# A nanobody against bacterial initiation factor IF-1

The nanobody covers a patch of β-strands and adjoining loops on bacterial translation initiation factor IF-1, a surface that mixes hydrophobic and charged side chains. All structures are modelled, and each mutation's effect on binding is scored computationally rather than measured.

Target: MAKEAEMEFEGTVVEVLPNAKFKVQLENDIVIDAHVSGKIRMHYIRILPGDKVTVVISPYDMTRGRITYRKIAKKAEV

Starting nanobody: QVQLVETGGGLVQPGGSLRLSCTASGFSISDSSTNWVRQAPGKGLEWLSGISRSGGKAYYVDSVKGRFTISRDNAKNTLYLQMNSLQPDDTAVYFCARVGPYGDTSGRNFVYWGQGTQVTVSS

Co-folded model of the target and the binder:
């Protein structure tokens, strides 16, 4: 199905997987499987658990997304 | 036992407004992220909006951003979706759905569903 609408979400990386894949927890608690596309500036940046990322997700498949940007993790206090 | 019941659907004219309610029982709506999802006739499920467990962040699909507003009333254990500027393409059955616990893994994110409420936008 062609993707007509993609949404941007912010999330936190909770797990790093092989082959540049990650589990990302969005701020609405949904956990997705995310990958980095080859054209993202990720080819030189390591993504670690705790990093904040921007992902694009189809509203028709909320289980998967694509990381488009990595932010420096902002410290959350306890 | 966990239940979600949607109400507030109906027939409206294009440009009209409608407010949906989703009343939870068996859990506190503030303990879990609850979301609105719709299914247009003959189509798959489309996620529309969600609100964080804390209630501090709301999220929307682009097609409804600016027209729909999610809100929550913890005292009534109820989630709301205010829908303005409705269009015929918004015709669907609207569900509220609750995110399941983490670590369970398979299947997916929405584990508990209501029965849905019909919204029809037609002249």
């Amino acid at each position: 199905m062609a993707k007509e609408a993609e949404m941007e979400f912010e999330g936190t990386v909770v797990e790093v997987l092989p082959n540049a894949k990650f589990k990302v927890q969005l701020e609405n608690d949904i956990v997705i499987d995310a990958h980095v596309s080859g054209k993202i500036r990720m080819h030189y940046i390591r993504i670690l658990p705790g990093d904040k990322v921007t992902v694009v997700i189809s509203p028709y498949d909320m289980t998967r997304g694509r990381i488009t940007y990595r932010k420096i993790a902002k410290k959350a206090e306890v | 036992q966990v239940q979600l019941v949607e109400t507030g659907g109906g027939l409206v004219q294009p440009g009209g407004s409608l407010r949906l309610s989703c009343t939870a029982s068996g859990f506190s709506i503030s303990d879990s992220s609850t979301n609105w999802v719709r299914q247009a006739p003959g189509k798959g499920l489309e996620w529309l909006s969600g609100i964080s467990r804390s209630g501090g962040k709301a999220y929307y699909v682009d097609s409804v951003k600016g027209r729909f507003t999610i809100s929550r009333d913890n005292a009534k254990n109820t989630l709301y979706l205010q829908m303005n500027s409705l269009q015929p393409d918004d015709t669907a059955v609207y569900f509220c759905a609750r995110v399941g616990p983490y670590g369970d893994t398979s299947g997916r994110n929405f584990v508990y569903w209501g029965q849905g409420t019909q919204v029809t936008v037609s002249s």

Numbering is sequential along each chain and follows no antibody scheme. Mutations are always in the binder, and each design is compared with the working design, the best so far.

## CDR2 and CDR3 along target residues 27–31

The first design carries S52K in CDR2. The starting nanobody has no reliable pose, so S52 has no contacts to assign. Predicted affinity increases, and this becomes the working design. K52 only grazes target E27 and D29, though its positive charge plausibly suits that acidic pair.

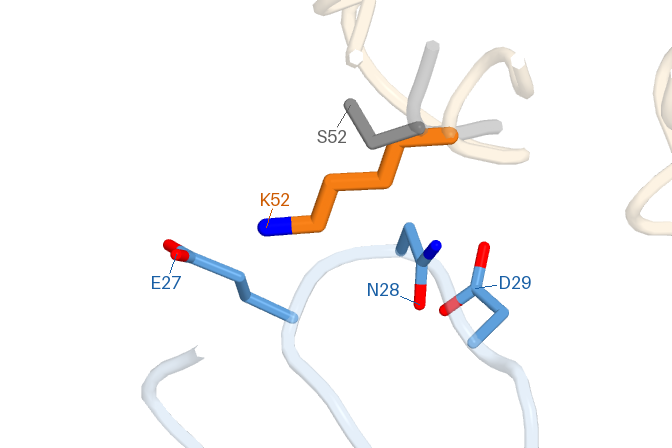
S52K near target E27, N28 and D29, with the old side chain gray, the new one orange and target residues blue. Each close-up shows one of several predicted models, with close polar atoms joined by dashes; only those that persist from model to model count as bonds in the text.

G107Q+N109G changes CDR3. G107 brushes target T63, while N109 rests on I30 and T63 and hydrogen-bonds to the backbone of V31 and M62. The design is predicted to bind far better, and both mutations are kept. Q107 grazes target V31, and G109 forms a backbone-to-backbone hydrogen bond with it. Elsewhere, binder K52 and T105 gain contacts while K57 and Y102 lose some. Glycine may let the backbones approach, but neither mutation is tested alone.

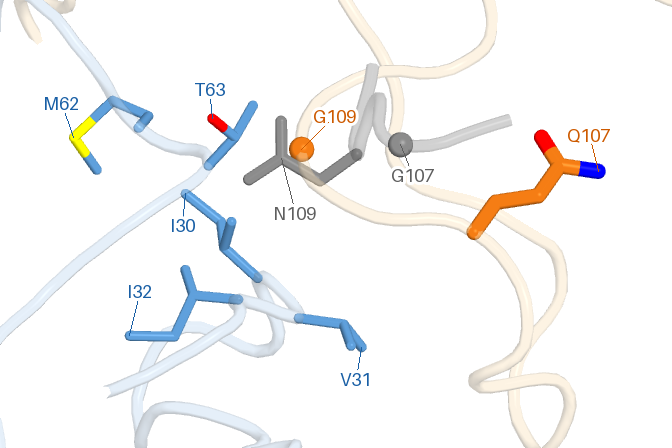
G107Q+N109G beside target I30, V31, I32, M62 and T63.

## The F9 patch and the V31 strand of the target

In Y59T+T105V, the outgoing CDR2 tyrosine lies against target F9, E27 and N28 and hydrogen-bonds to the E27 backbone. T105, in CDR3, contacts target V14 and V31, with a backbone hydrogen bond to K23. The predicted effect is strongly negative. No reliable pose remains, possibly because threonine cannot cover the surface that the ring does.

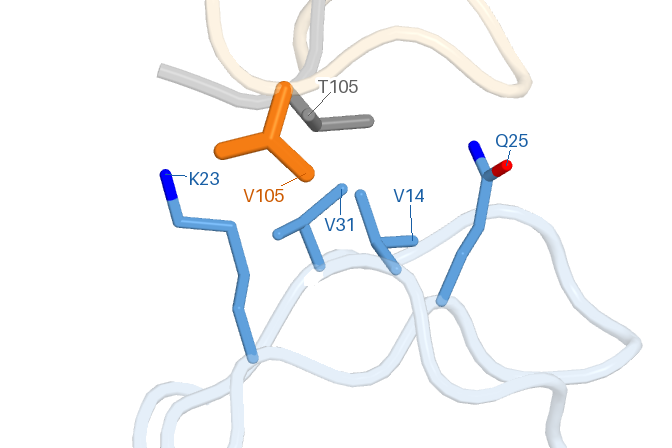
T105V overlaid on the earlier pose, near target V14, K23 and V31.

Y59N+T105Y replaces the same ring on target F9 and the same threonine on V14 and V31. This design is inferior by the score. Y105 preserves the threonine's contacts, whereas N59 keeps only F9. Lost coverage of target E27 and N28 is a likely cost, despite a new salt bridge from binder R53 to target D29.

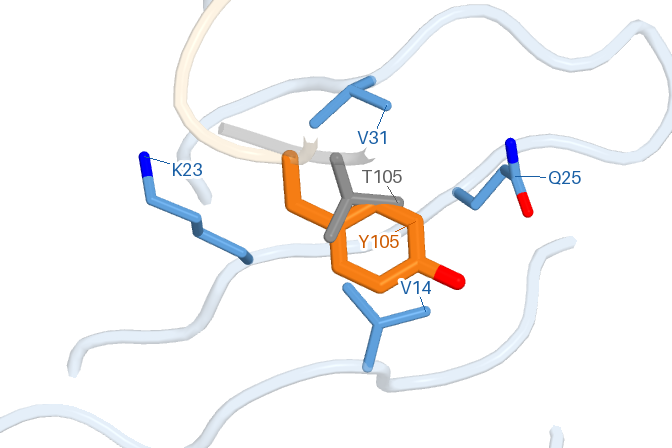
T105Y among target V14, K23, Q25 and V31.

N35D+G109F alters a CDR1 asparagine that skims target I30 and the glycine bonded to V31. Predicted affinity decreases sharply, and the binder can no longer be placed with confidence. A phenyl ring may obstruct the backbone pairing, although the new charge near I30 could also contribute.

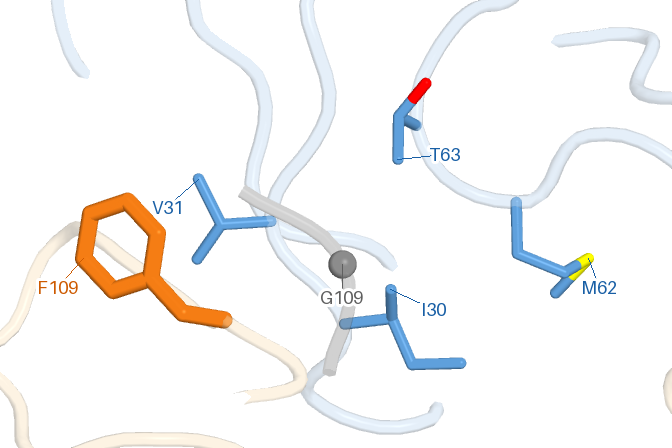
G109F overlaid on the earlier pose, near target I30, V31, M62 and T63.

R108M replaces a CDR3 arginine that lies along target V31, I32 and D33, forming a salt bridge with D33 close to the like-charged K23. The mutant is predicted to bind far worse. M108 contacts target M62 instead, binder Y102 gains contacts, and binder K52 and Y59 lose their hydrogen bonds to the target's E27 backbone. These distant changes suggest that position 108 helps set the whole pose.

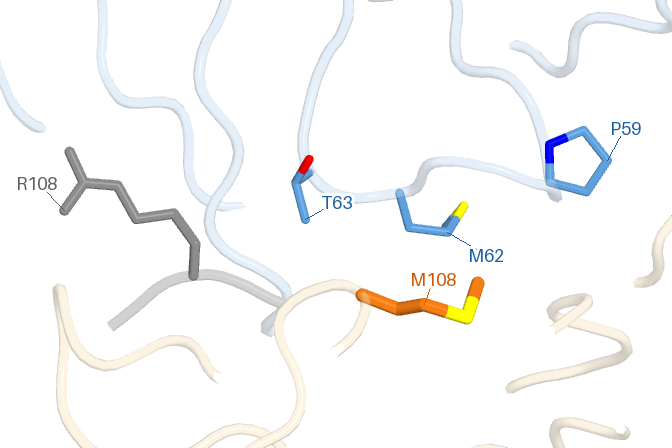
R108M near target P59, M62 and T63, with the old binder overlaid on the new pose.

Y59R+G109E puts charges in place of the ring on target F9 and the glycine paired with V31. By the score it is far inferior, and its pose is uncertain. Glutamate may crowd the paired backbones, and arginine may substitute poorly for an aromatic face.

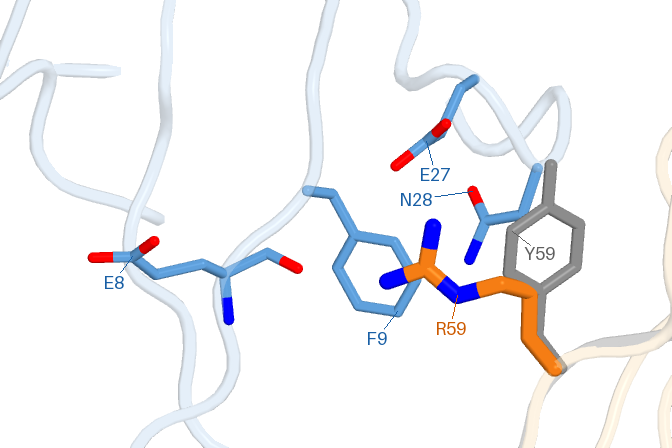
Y59R overlaid on the earlier pose, near target F9, E27 and N28.

K57R+Y59W stays within CDR2, where K57 just reaches target E27 and Y59 covers F9, E27 and N28. Predicted affinity is essentially unchanged, so neither mutation is kept. R57 forms a salt bridge with E27, and W59 covers the same patch as tyrosine. The hydrogen bonds from binder positions 52 and 59 to the E27 backbone disappear, perhaps offsetting the gains.

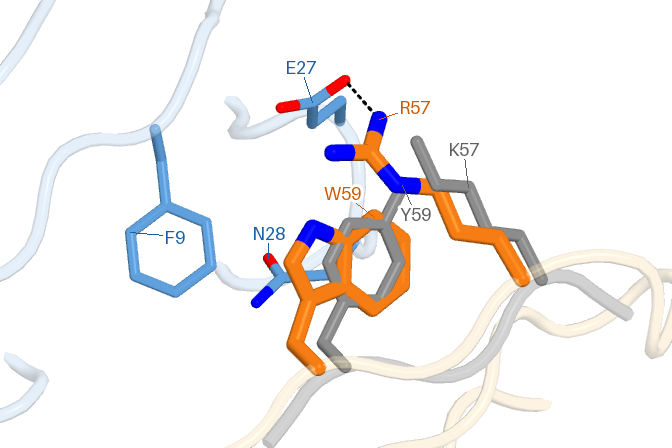
K57R+Y59W beside target F9, E27 and N28.

## CDR3 across target K23, I30 and D33

S106T adds a methyl group to a CDR3 serine in marginal contact with target K23. The predicted effect is neutral, and serine stays. T106 is just as peripheral, which probably explains the indifference.

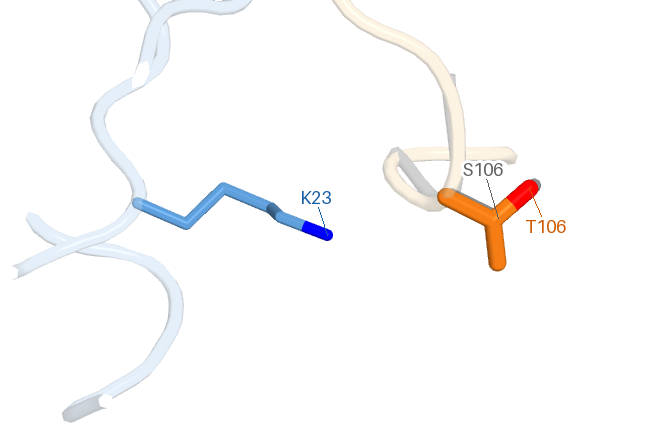
S106T next to target K23.

Y59T+R108N shortens both the tyrosine on target F9 and the arginine paired with D33. Predicted affinity falls steeply. With no dependable pose, new contacts cannot be read, but two separate footholds may be weakened at once.

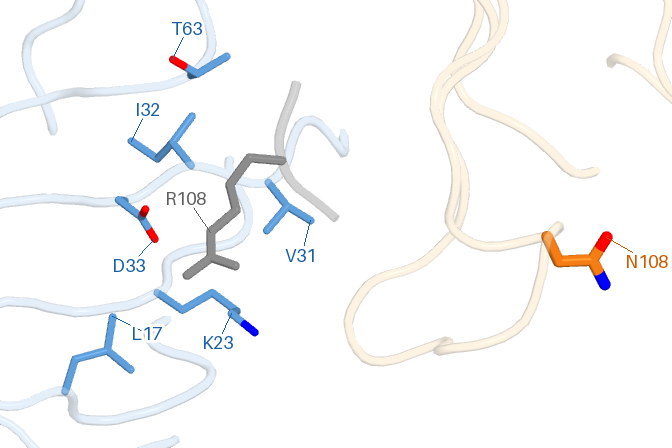
R108N overlaid on the earlier pose, near target K23, V31, I32 and D33.

V99I+R108K makes two conservative CDR3 changes, to a valine resting on target I30 and the arginine bridging to D33. The design is predicted to bind much worse and has no trustworthy pose. Isoleucine may be too bulky against I30, though its effect cannot be separated from the lysine's.

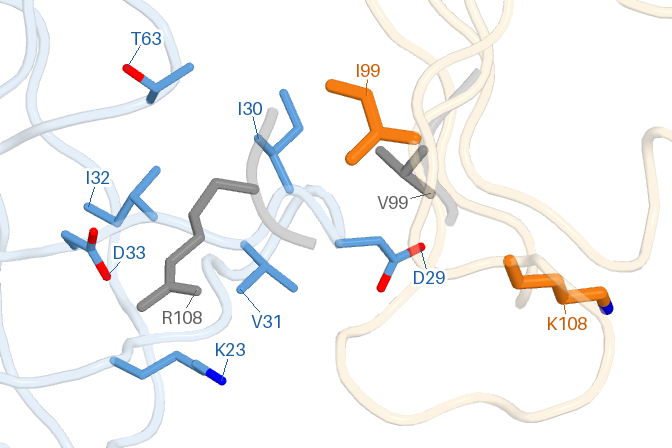
V99I+R108K overlaid on the earlier pose, along target D29 to D33.

Y59H+R108K again changes the residues on target F9 and D33. The predicted effect is negative. H59 contacts target F9 and hydrogen-bonds to E27 but misses N28. K108 retains the D33 salt bridge while trading I32 for T63. Keeping a ring and a charge is apparently insufficient, and side-chain shape may matter too.

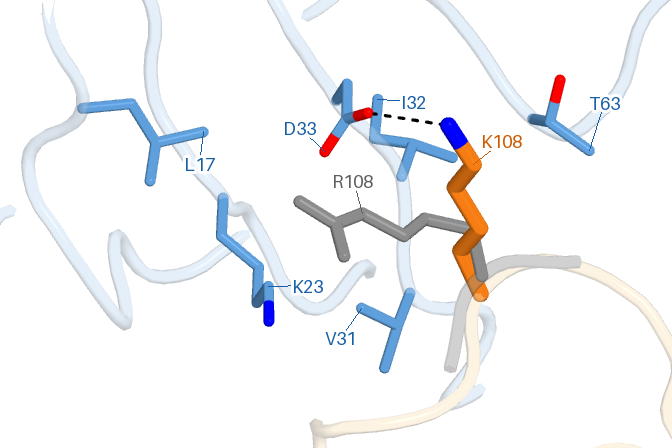
R108K among target K23, V31, I32, D33 and T63.

T105L acts alone on the threonine that touches target V14 and V31. The score rates it about equal, and the working design stands. L105 gives up V31 but keeps V14 and the hydrogen bond to K23. That bond uses the binder's backbone, which may explain why the side chain can vary.

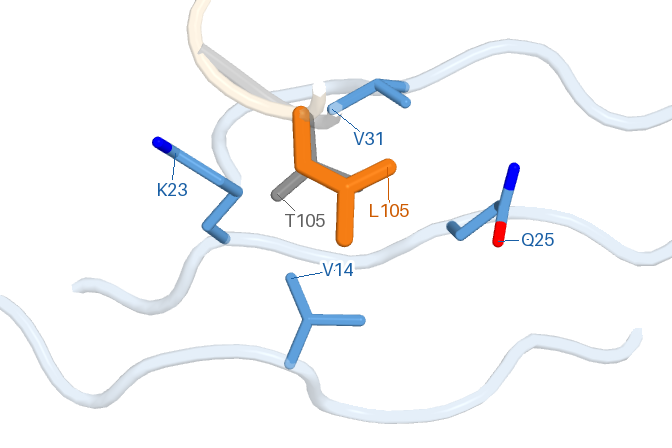
T105L among target V14, K23, Q25 and V31.

Y59H+R108W exchanges the tyrosine over target F9, E27 and N28, together with the arginine along V31 to D33. Predicted binding is far worse, with no reliable placement. The drop exceeds that of Y59H+R108K, so alongside H59, tryptophan seems to suit this site less than lysine, perhaps through its bulk.

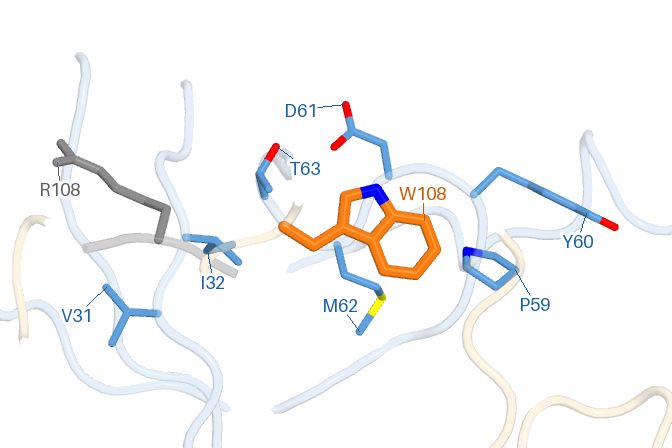
R108W overlaid on the earlier pose, near target V31, I32 and P59 to T63.

V99I+S106R enlarges the valine on target I30 and the serine at the edge of K23. A large decrease in predicted affinity follows, and the pose is unresolved. Both designs containing I99 fare badly, consistent with a tight fit at I30, but neither isolates that mutation.

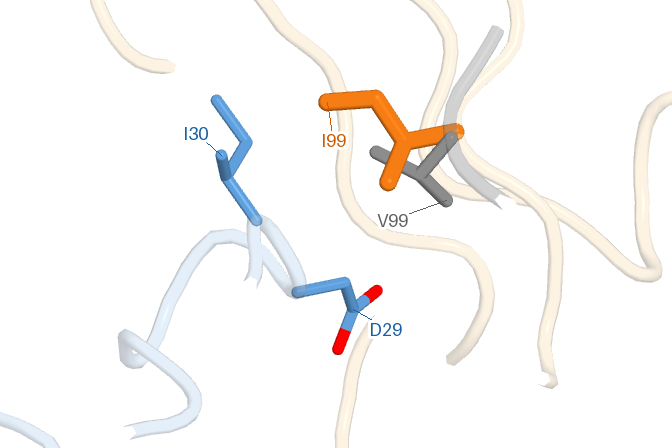
V99I overlaid on the earlier pose, beside target D29 and I30.

R108P+F110L replaces the arginine salt-bridged to target D33 and a CDR3 phenylalanine lying on I30 and M62. The design is superior by the score, and both mutations join the working design. P108 sits against target I32, D33 and T63, while L110 keeps only I30. The salt bridge is therefore dispensable in this setting. Proline may stiffen the loop beside binder G109 in a way methionine cannot, while also removing a positive charge near target K23, but L110 could share the credit.

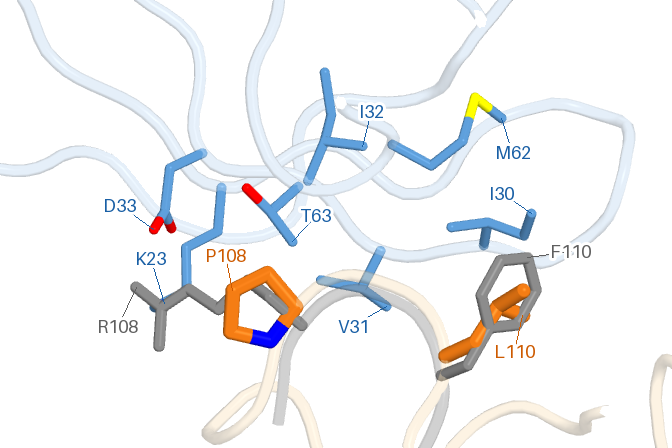
R108P+F110L beside target K23, I30 to D33, M62 and T63.

T105Y is now tested alone, on a working design whose T105 touches target V14 and bonds through its backbone to K23. Predicted affinity holds about level, so threonine remains. Y105 keeps both interactions and adds target V31, suggesting that extra packing here counts for little.

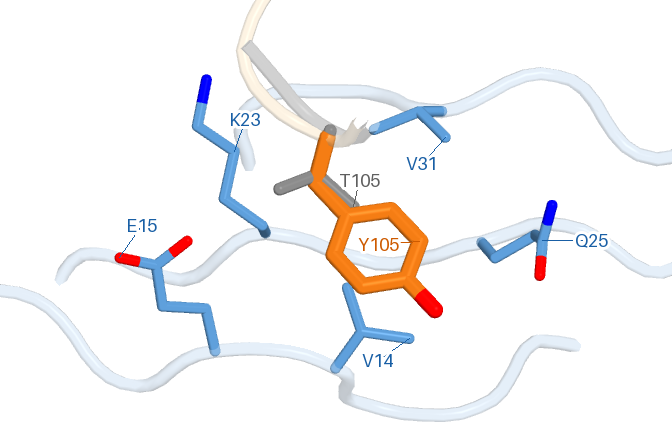
T105Y among target V14, E15, K23 and V31.

S106Y+G109D changes the serine that skims target K23 and the glycine hydrogen-bonded to V31. It is predicted to bind far worse and yields no credible pose. As with phenylalanine and glutamate, a side chain at 109 may disrupt the backbone pairing, though Y106 cannot be ruled out.

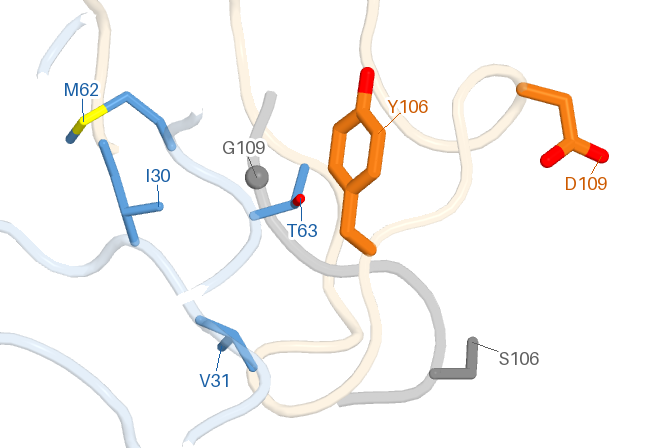
S106Y+G109D overlaid on the earlier pose, near target I30, V31, M62 and T63.

## The whole interface

The best design overall is S52K+G107Q+R108P+N109G+F110L. It has a confidently modelled interface and is predicted to bind far better than the start.

Final nanobody: QVQLVETGGGLVQPGGSLRLSCTASGFSISDSSTNWVRQAPGKGLEWLSGIKRSGGKAYYVDSVKGRFTISRDNAKNTLYLQMNSLQPDDTAVYFCARVGPYGDTSQPGLVYWGQGTQVTVSS

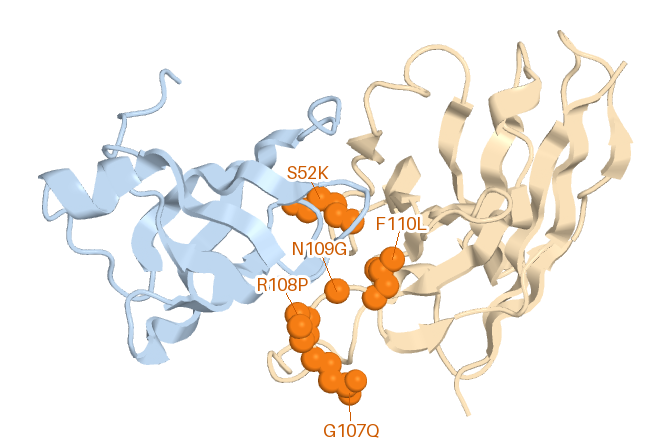
The final complex, with the target pale blue, the binder pale orange and side chains that differ from the start as orange spheres.

The predictions favor a CDR3 with compact side chains along the target's I30–D33 strand. Binder G109 pairs with the V31 backbone, V99 and L110 rest on I30, and P108, tested only together with L110, covers I32, D33 and T63. Binder position 105 accepts threonine, leucine or tyrosine over target V14.

In CDR2, they favor lysine at 52 beside target E27 and N28, and a large aromatic at 59 over F9. Binder S33 and R53 add hydrogen bonds to target N28 and D29, respectively. Framework residues E46, W47 and V61, never varied, together cover target M7, F9, P59, Y60 and M62.

The predictions disfavor methionine at binder position 108. On the weaker evidence of paired mutations, they also argue against asparagine, lysine or tryptophan there, bulky or acidic residues at 109, isoleucine at 99, and smaller or nonaromatic residues at 59.